# Designing a nanobody against a DUF3553 domain-containing protein

The target is a DUF3553 domain-containing protein from Bacteroidota.

Target sequence: MVEHTPSSDFVASDTSGLKEGDKVEHQKFGFGVVIKMEGAAHNPIATVKFDQNGEKKIMLNYAKLRIL

Starting nanobody, numbered sequentially along the chain: QVQLVESGGGLVQAGGSLRLSCAASGRTSSIHQMGWFRQAQGKEREFVATITRIGGIPYYTNSVKGRFTISRDDATNTVYLQMNSLKPEDTAIYYCAADLNVDYVIPTEPDEYDYWGQGTQVTVSS

In silico complex, binder last:
């Protein structure tokens, strides 16, 4: 894993509108692009391809992402 | 400082059912997710299912959706895998695994898990 230094004013975004192609930042994994949305409406899951940390499946109700 | 013990494996005919159990002991409050992997002879260990401790949120590999159900008993720190409509291709050693990371990533790769059980054999005959 490549250590990421979060943006200085990182604030997690509301992800209810997140879609494929959106660019995001994760505090731990850095910057990435959403490549897939799945899961039930009450438990949405985004697959994000991070520039330096590969693909991760993120549980959006619990994870903190900043939408760029 | 977490130990995982699987049970419930065995021989079953195609179309049958089995329920696997994984009892966790030790520093179980550090576990964020528990899951199941399987390894068929000659193949790499592959992800089957995982469930979170907080919220009980399951995730399944596509080939088992609708047939397998993962569940968790908070009181006993035990995770179950109910396997229905079993097929010969489900034959494998099934491993329980525990992930201590609190990042709410679905850990589908073996190197994302910190602790492993010894495995339990499931054999599905035709």
């Amino acid at each position: 894993m490549v250590e990421h230094t979060p943006s200085s004013d990182f604030v997690a975004s509301d992800t209810s509108g997140l879609k494929e192609g959106d660019k995001v930042e994760h505090q731990k994994f850095g910057f990435g692009v959403v490549i897939k949305m799945e899961g039930a409406a009450h438990n949405p899951i985004a697959t994000v391809k991070f520039d330096q940390n590969g693909e991760k499946k993120i549980m959006l109700n619990y994870a903190k992402l900043r939408i760029l | 400082q977490v130990q995982l013990v699987e049970s419930g494996g065995g021989l079953v005919q195609a179309g049958g059912s089995l329920r696997l159990s994984c009892a966790a002991s030790g520093r179980t409050s550090s576990i964020h997710q528990m899951g199941w992997f399987r390894q068929a002879q000659g193949k790499e260990r592959e992800f089957v299912a995982t469930i979170t401790r907080i919220g009980g949120i399951p995730y399944y590999t596509n080939s088992v959706k609708g047939r397998f159900t993962i569940s968790r008993d908070d009181a006993t720190n035990t995770v179950y895998l109910q396997m229905n409509s079993l097929k010969p291709e489900d034959t494998a050693i099934y491993y329980c695994a525990a992930d201590l990371n609190v990042d709410y990533v679905i850990p589908t790769e073996p190197d994302e898990y910190d602790y492993w059980g010894q495995g339990t054999q499931v054999t599905v005959s035709s």

All structures and outcomes here are computed predictions, with no experimental check.

## The CDR2 and CDR3 loops

Problem: The starting nanobody is the first parent. What follows from Y to P at position 59 in CDR2, with N to R at 101, D to T at 103 and Y to K at 104 in CDR3?

Solution: A large predicted loss, with no reliable placement on the target. The mutant gives up binder Y59's hydrogen bond to target E38, binder D103's salt bridge to target K28, and binder Y104's ring against target M59, Y62 and A63. Any of these could matter.

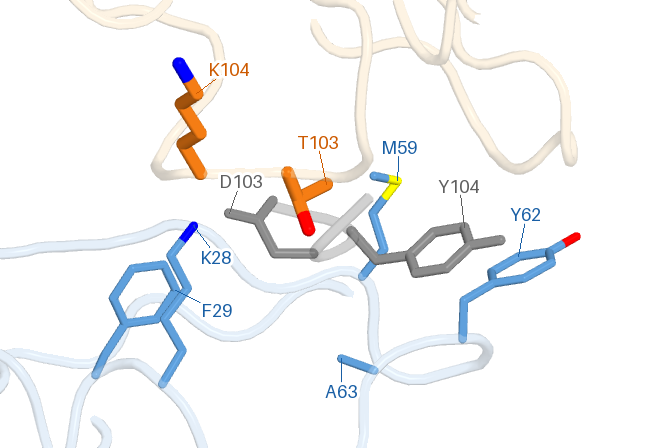
Y to K at 104 and D to T at 103, overlaid on the parent's pose near target K28, F29 and Y62, with old side chains gray, new ones orange and target residues blue. Only one of the repeated predictions is pictured each time, with dashes for its possible hydrogen bonds; the text goes by what most predictions agree on, which may be fewer bonds.

Problem: How does the parent fare with Y to H at position 59 and I to P at 106?

Solution: Predicted binding is far weaker, and the pose is uncertain. The parent's I106 forms a backbone hydrogen bond with target K57. Proline lacks an amide hydrogen and may disrupt that pairing, though the histidine could also contribute.

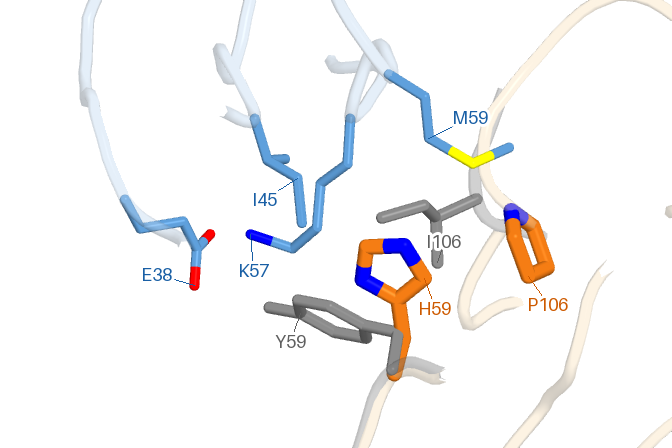
Y to H at 59 and I to P at 106, overlaid on the parent's pose beside target E38, I45 and K57.

Problem: What about G to H at position 55, D to L at 103, V to I at 105 and I to L at 106?

Solution: Predicted affinity is lower, with no dependable pose. The parent's V105 rests against target F29 and K56, and its I106 against target I45, K57 and M59. Both replacements remain hydrophobic, but their effects cannot be separated from the others.

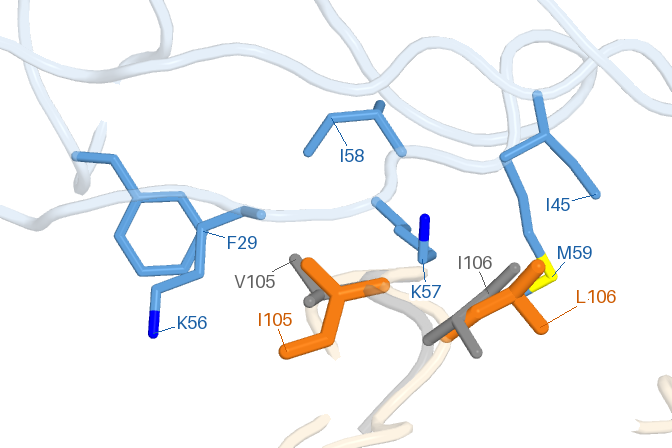
V to I at 105 and I to L at 106, near target F29, I45 and M59.

Problem: What comes of I to V at position 57 and D to G at 103?

Solution: The predicted loss is large, and the mutant has no settled position. Binder I57, which touches target M59 and Y62, gets shorter, while glycine removes the salt bridge and may loosen CDR3. Neither mutation is isolated.

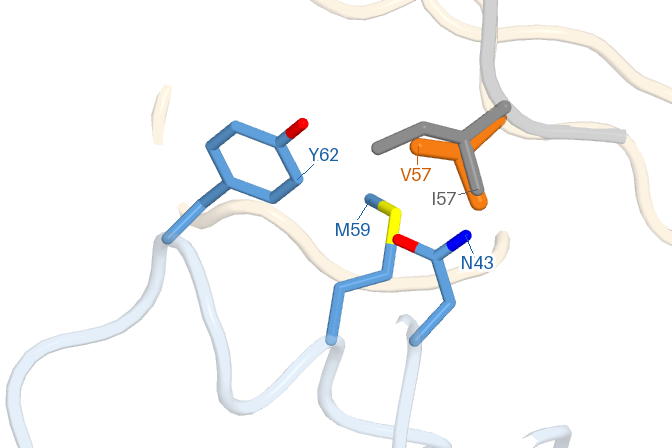
I to V at 57, near target N43, M59 and Y62.

Problem: How do D to I at position 103, Y to F at 104 and I to R at 106 compare with the parent?

Solution: Predicted binding is much weaker, with no trustworthy pose. Arginine puts a positive charge where binder I106 meets target I45, K57 and M59, plausibly a poor match for nonpolar neighbours and a lysine.

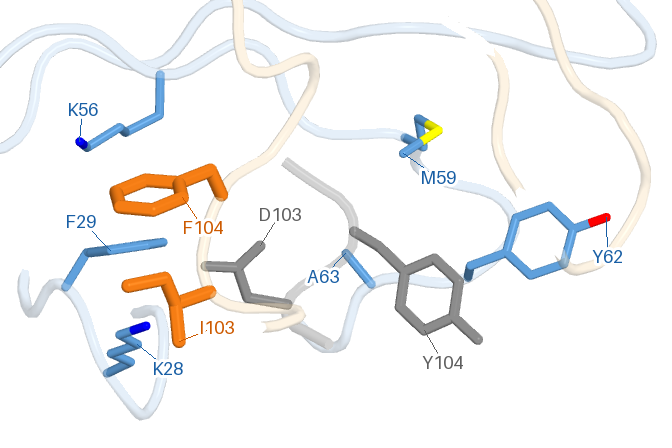
Y to F at 104 and D to I at 103, overlaid on the parent's pose near target K28, F29 and Y62.

Problem: Within CDR2, what do I to E at position 57 and Y to R at 59 do?

Solution: They bring a predicted loss and an uncertain placement. Arginine could in principle pair with target E38, but these charges replace side chains lying against target M59, Y62 and I45, which may prefer nonpolar cover.

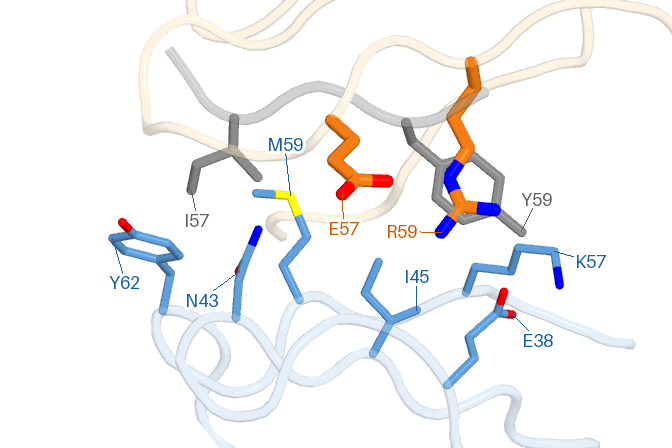
Y to R at 59 and I to E at 57, near target E38, I45, M59 and Y62.

Problem: Within CDR3, what follows from N to I at position 101, Y to K at 104 and I to L at 106?

Solution: Predicted affinity is far lower, and no clear pose emerges. Binder N101 only grazes target K28, so suspicion falls more on the lost ring at 104 or the altered branching at 106.

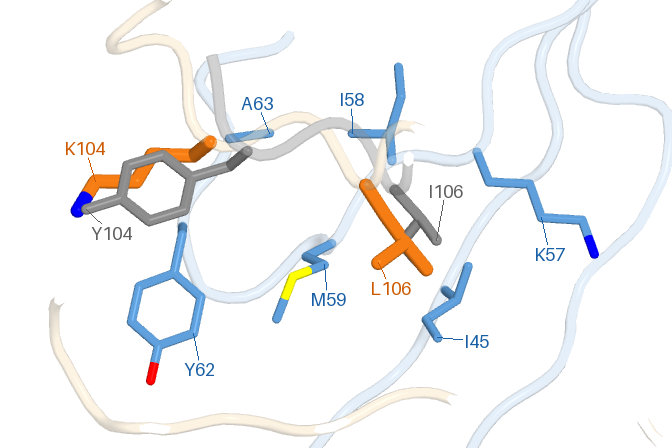
I to L at 106 and Y to K at 104, near target K57, M59 and Y62.

## Around the target's F29 and Y62

Problem: What happens with D to E at position 103 and V to L at 105?

Solution: A predicted gain makes this mutant the new parent. The longer binder L105 keeps target F29 and K56 and also reaches I58. Binder Y104 gains a hydrogen bond to target H26, and binder I54 replaces I57 against target Y62. The salt bridge to target K28 disappears, so it seems dispensable here.

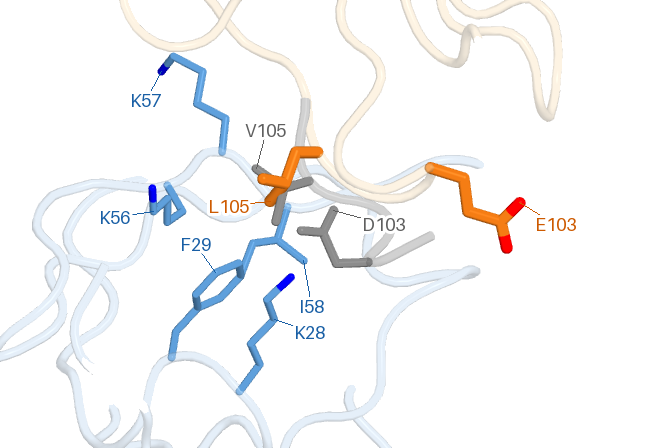
V to L at 105 and D to E at 103, near target K28, F29, K56 and I58.

Problem: What do I to L at position 54 in CDR2 and P to N at 107 in CDR3 bring?

Solution: Predicted binding is stronger, and both are carried forward. Binder L54 still meets target Y62, N107 makes no lasting contact, and I106 trades target I45 for K57. These contacts do not readily explain the gain.

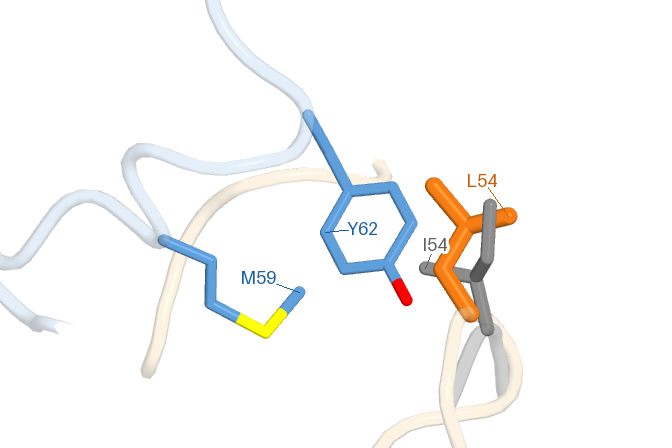
I to L at 54, beside target M59 and Y62.

Problem: How does this parent respond to Y to D at position 104 and I to S at 106?

Solution: With a large predicted loss and no reliable pose. Binder Y104 and I106 pair with the backbone of target M59 and K57 while covering the surrounding surface. Small polar side chains probably cannot supply that cover.

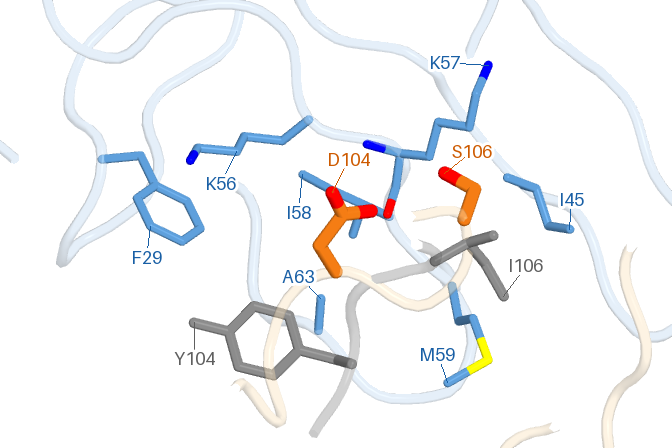
Y to D at 104 and I to S at 106, overlaid on the parent's pose near target F29, K57 and M59.

Problem: What of L to I at position 54, I to V at 57, N to G at 101 and E to P at 103?

Solution: Predicted affinity is higher, so this becomes the parent. Binder I54 holds target Y62, V57 keeps target M59 but loses N43, and Y59 adds a hydrogen bond to target K57. Binder G101 and P103 contribute little contact and may instead shape the loop. Valine at 57, earlier part of a predicted loss, is tolerated in this setting.

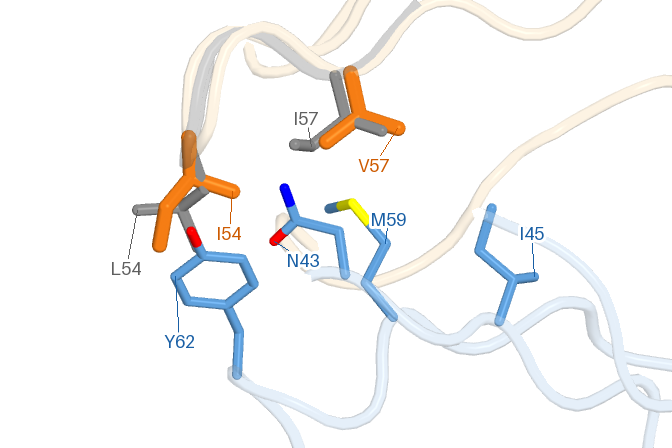
I to V at 57 and L to I at 54, near target N43, M59 and Y62.

## Along the target's K56 to M59 strand and its flanks

Problem: What results from Y to E at position 59, V to I at 102 and I to T at 106?

Solution: Predicted binding is far weaker, leaving the pose in doubt. Glutamate replaces binder Y59's ring with a negative charge near target E38, where repulsion is plausible. Threonine also makes binder position 106 more polar beside target M59.

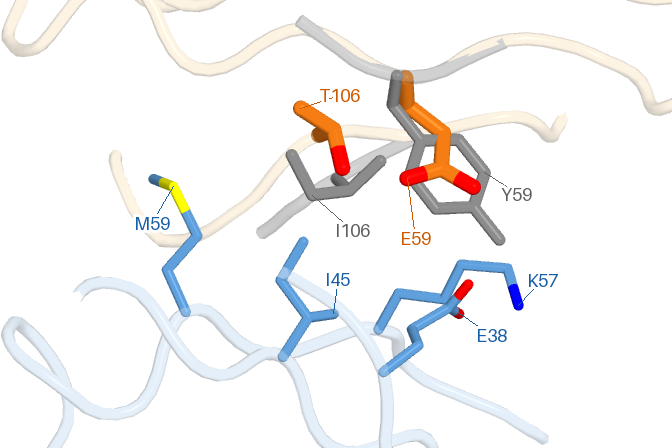
Y to E at 59 and I to T at 106, overlaid on the parent's pose near target E38, K57 and M59.

Problem: What about H to K at position 32 in CDR1, with V to L at 102 and E to R at 109 in CDR3?

Solution: The result is a predicted gain and a new parent. Where binder V102 only brushed target F29, L102 lies against both F29 and K28, a likely but unisolated benefit. Binder K32 makes no persistent contact. The gain comes even though binder R109 sits near the positive target K56, and binder L105 loses target K56 and I58.

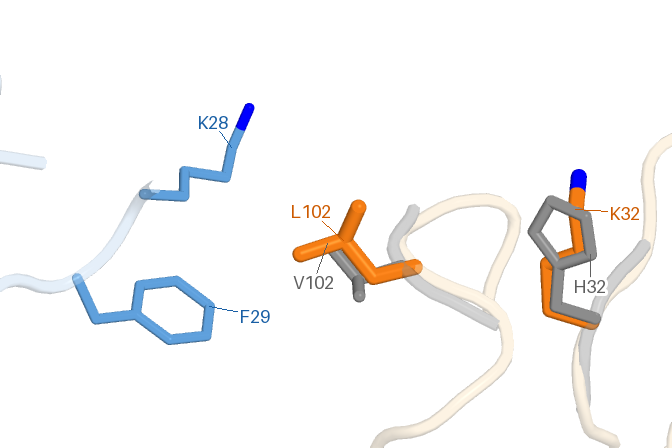
V to L at 102 and H to K at 32, with target K28 and F29.

Problem: How do Y to W at position 59, P to G at 103 and R to M at 109 fare?

Solution: Predicted affinity is lower, although the like-charge pairing is gone. Binder W59 still covers target E38, I45 and K57 but lacks tyrosine's hydrogen bonds, which may account for the drop. Binder L102 also loses target K28, and glycine may relax the loop.

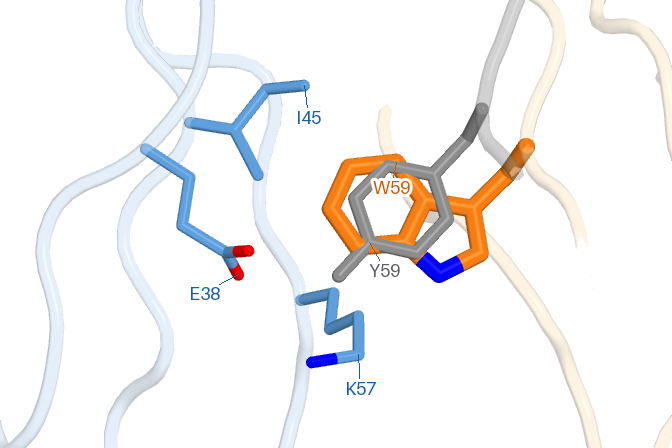
Y to W at 59, beside target E38, I45 and K57.

Problem: What follows from L to Y at position 105 and I to Y at 106?

Solution: A predicted loss. Binder Y105 adds target K56 and I58, and Y106 hydrogen-bonds to target N43. However, binder Y104 loses target H26 and binder V57 loses target M59, suggesting that the bulky rings displace useful neighbours.

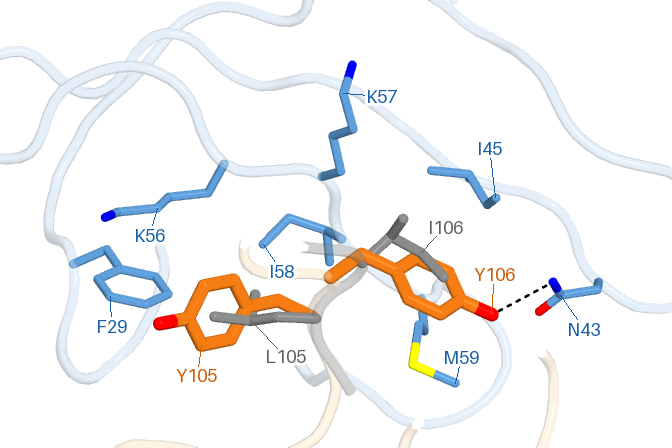
I to Y at 106 and L to Y at 105, near target F29, N43, K56 and I58.

Problem: What do Y to F at position 104 and I to V at 106 do?

Solution: Predicted binding is essentially unchanged, and the parent stays. Binder F104 loses the hydrogen bond to target H26 but keeps the ring contacts and adds target F29. Binder V106 retains target M59 and the backbone bond to K57. The hydroxyl at 104 appears optional.

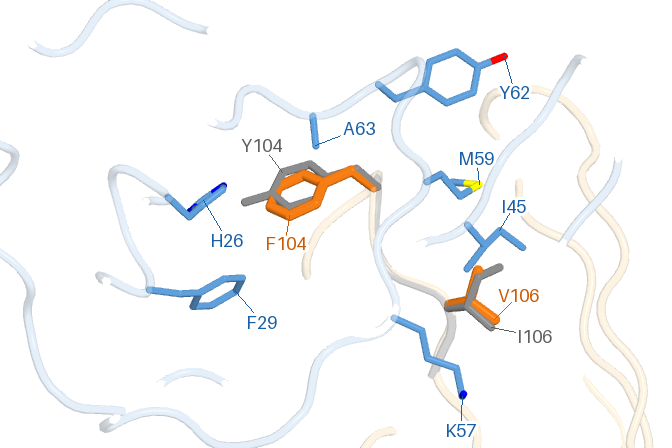
Y to F at 104 and I to V at 106, near target H26, F29, K57 and M59.

Problem: What comes of I to V at position 54, Y to S at 104 and R to N at 109?

Solution: Predicted binding is weaker. Binder V54 still touches target Y62, and N109 removes the positive charge near target K56. Binder S104 keeps its backbone bond but no longer reaches target H26, making the missing ring a likely cause.

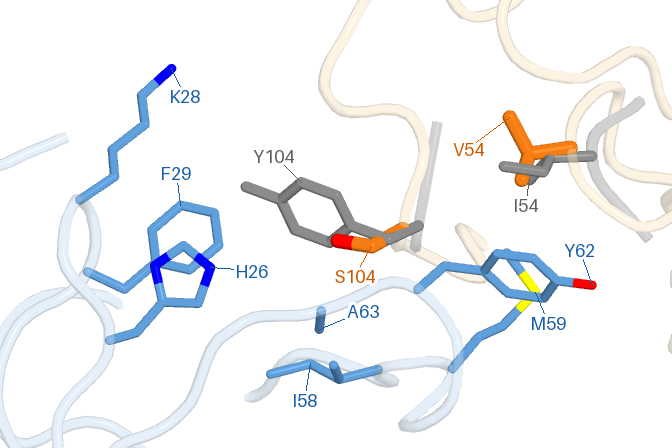
Y to S at 104 and I to V at 54, near target H26, M59 and Y62.

## The whole interface

The best design is the parent that introduces K32, L102 and R109. It also carries V57, G101, P103, L105 and N107. Its modelled interface is confident, and its predicted binding is far stronger than the starting nanobody's.

Final sequence: QVQLVESGGGLVQAGGSLRLSCAASGRTSSIKQMGWFRQAQGKEREFVATITRIGGVPYYTNSVKGRFTISRDDATNTVYLQMNSLKPEDTAIYYCAADLGLPYLINTRPDEYDYWGQGTQVTVSS

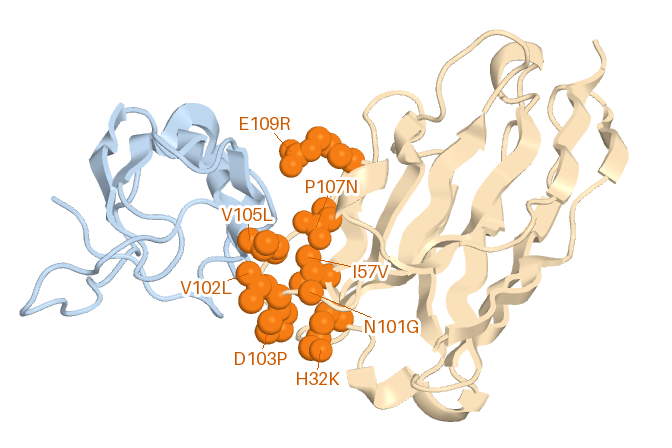
The final complex, with the target pale blue, the binder pale orange and side chains that differ from the start as orange spheres.

The predictions favor a CDR3 whose positions 104 and 106 pair with the backbone of target M59 and K57. Binder position 104 suits an aromatic ring, Y or F, against target H26, Y62 and A63, while 106 suits a hydrophobic, beta-branched I or V. Leucines at binder positions 102 and 105 cover target F29. In CDR2, the predictions favor tyrosine at 59, hydrogen-bonded to target E38 and K57, and aliphatic side chains at 54 and 57 against target Y62 and M59.

They disfavor replacing binder Y59, placing charged or small polar residues at 104 or 106, proline at 106, and paired tyrosines at 105 and 106. Because mutations come in groups, these preferences are inferences, but they suggest that this target rewards backbone pairing and well-fitted nonpolar contact more than salt bridges.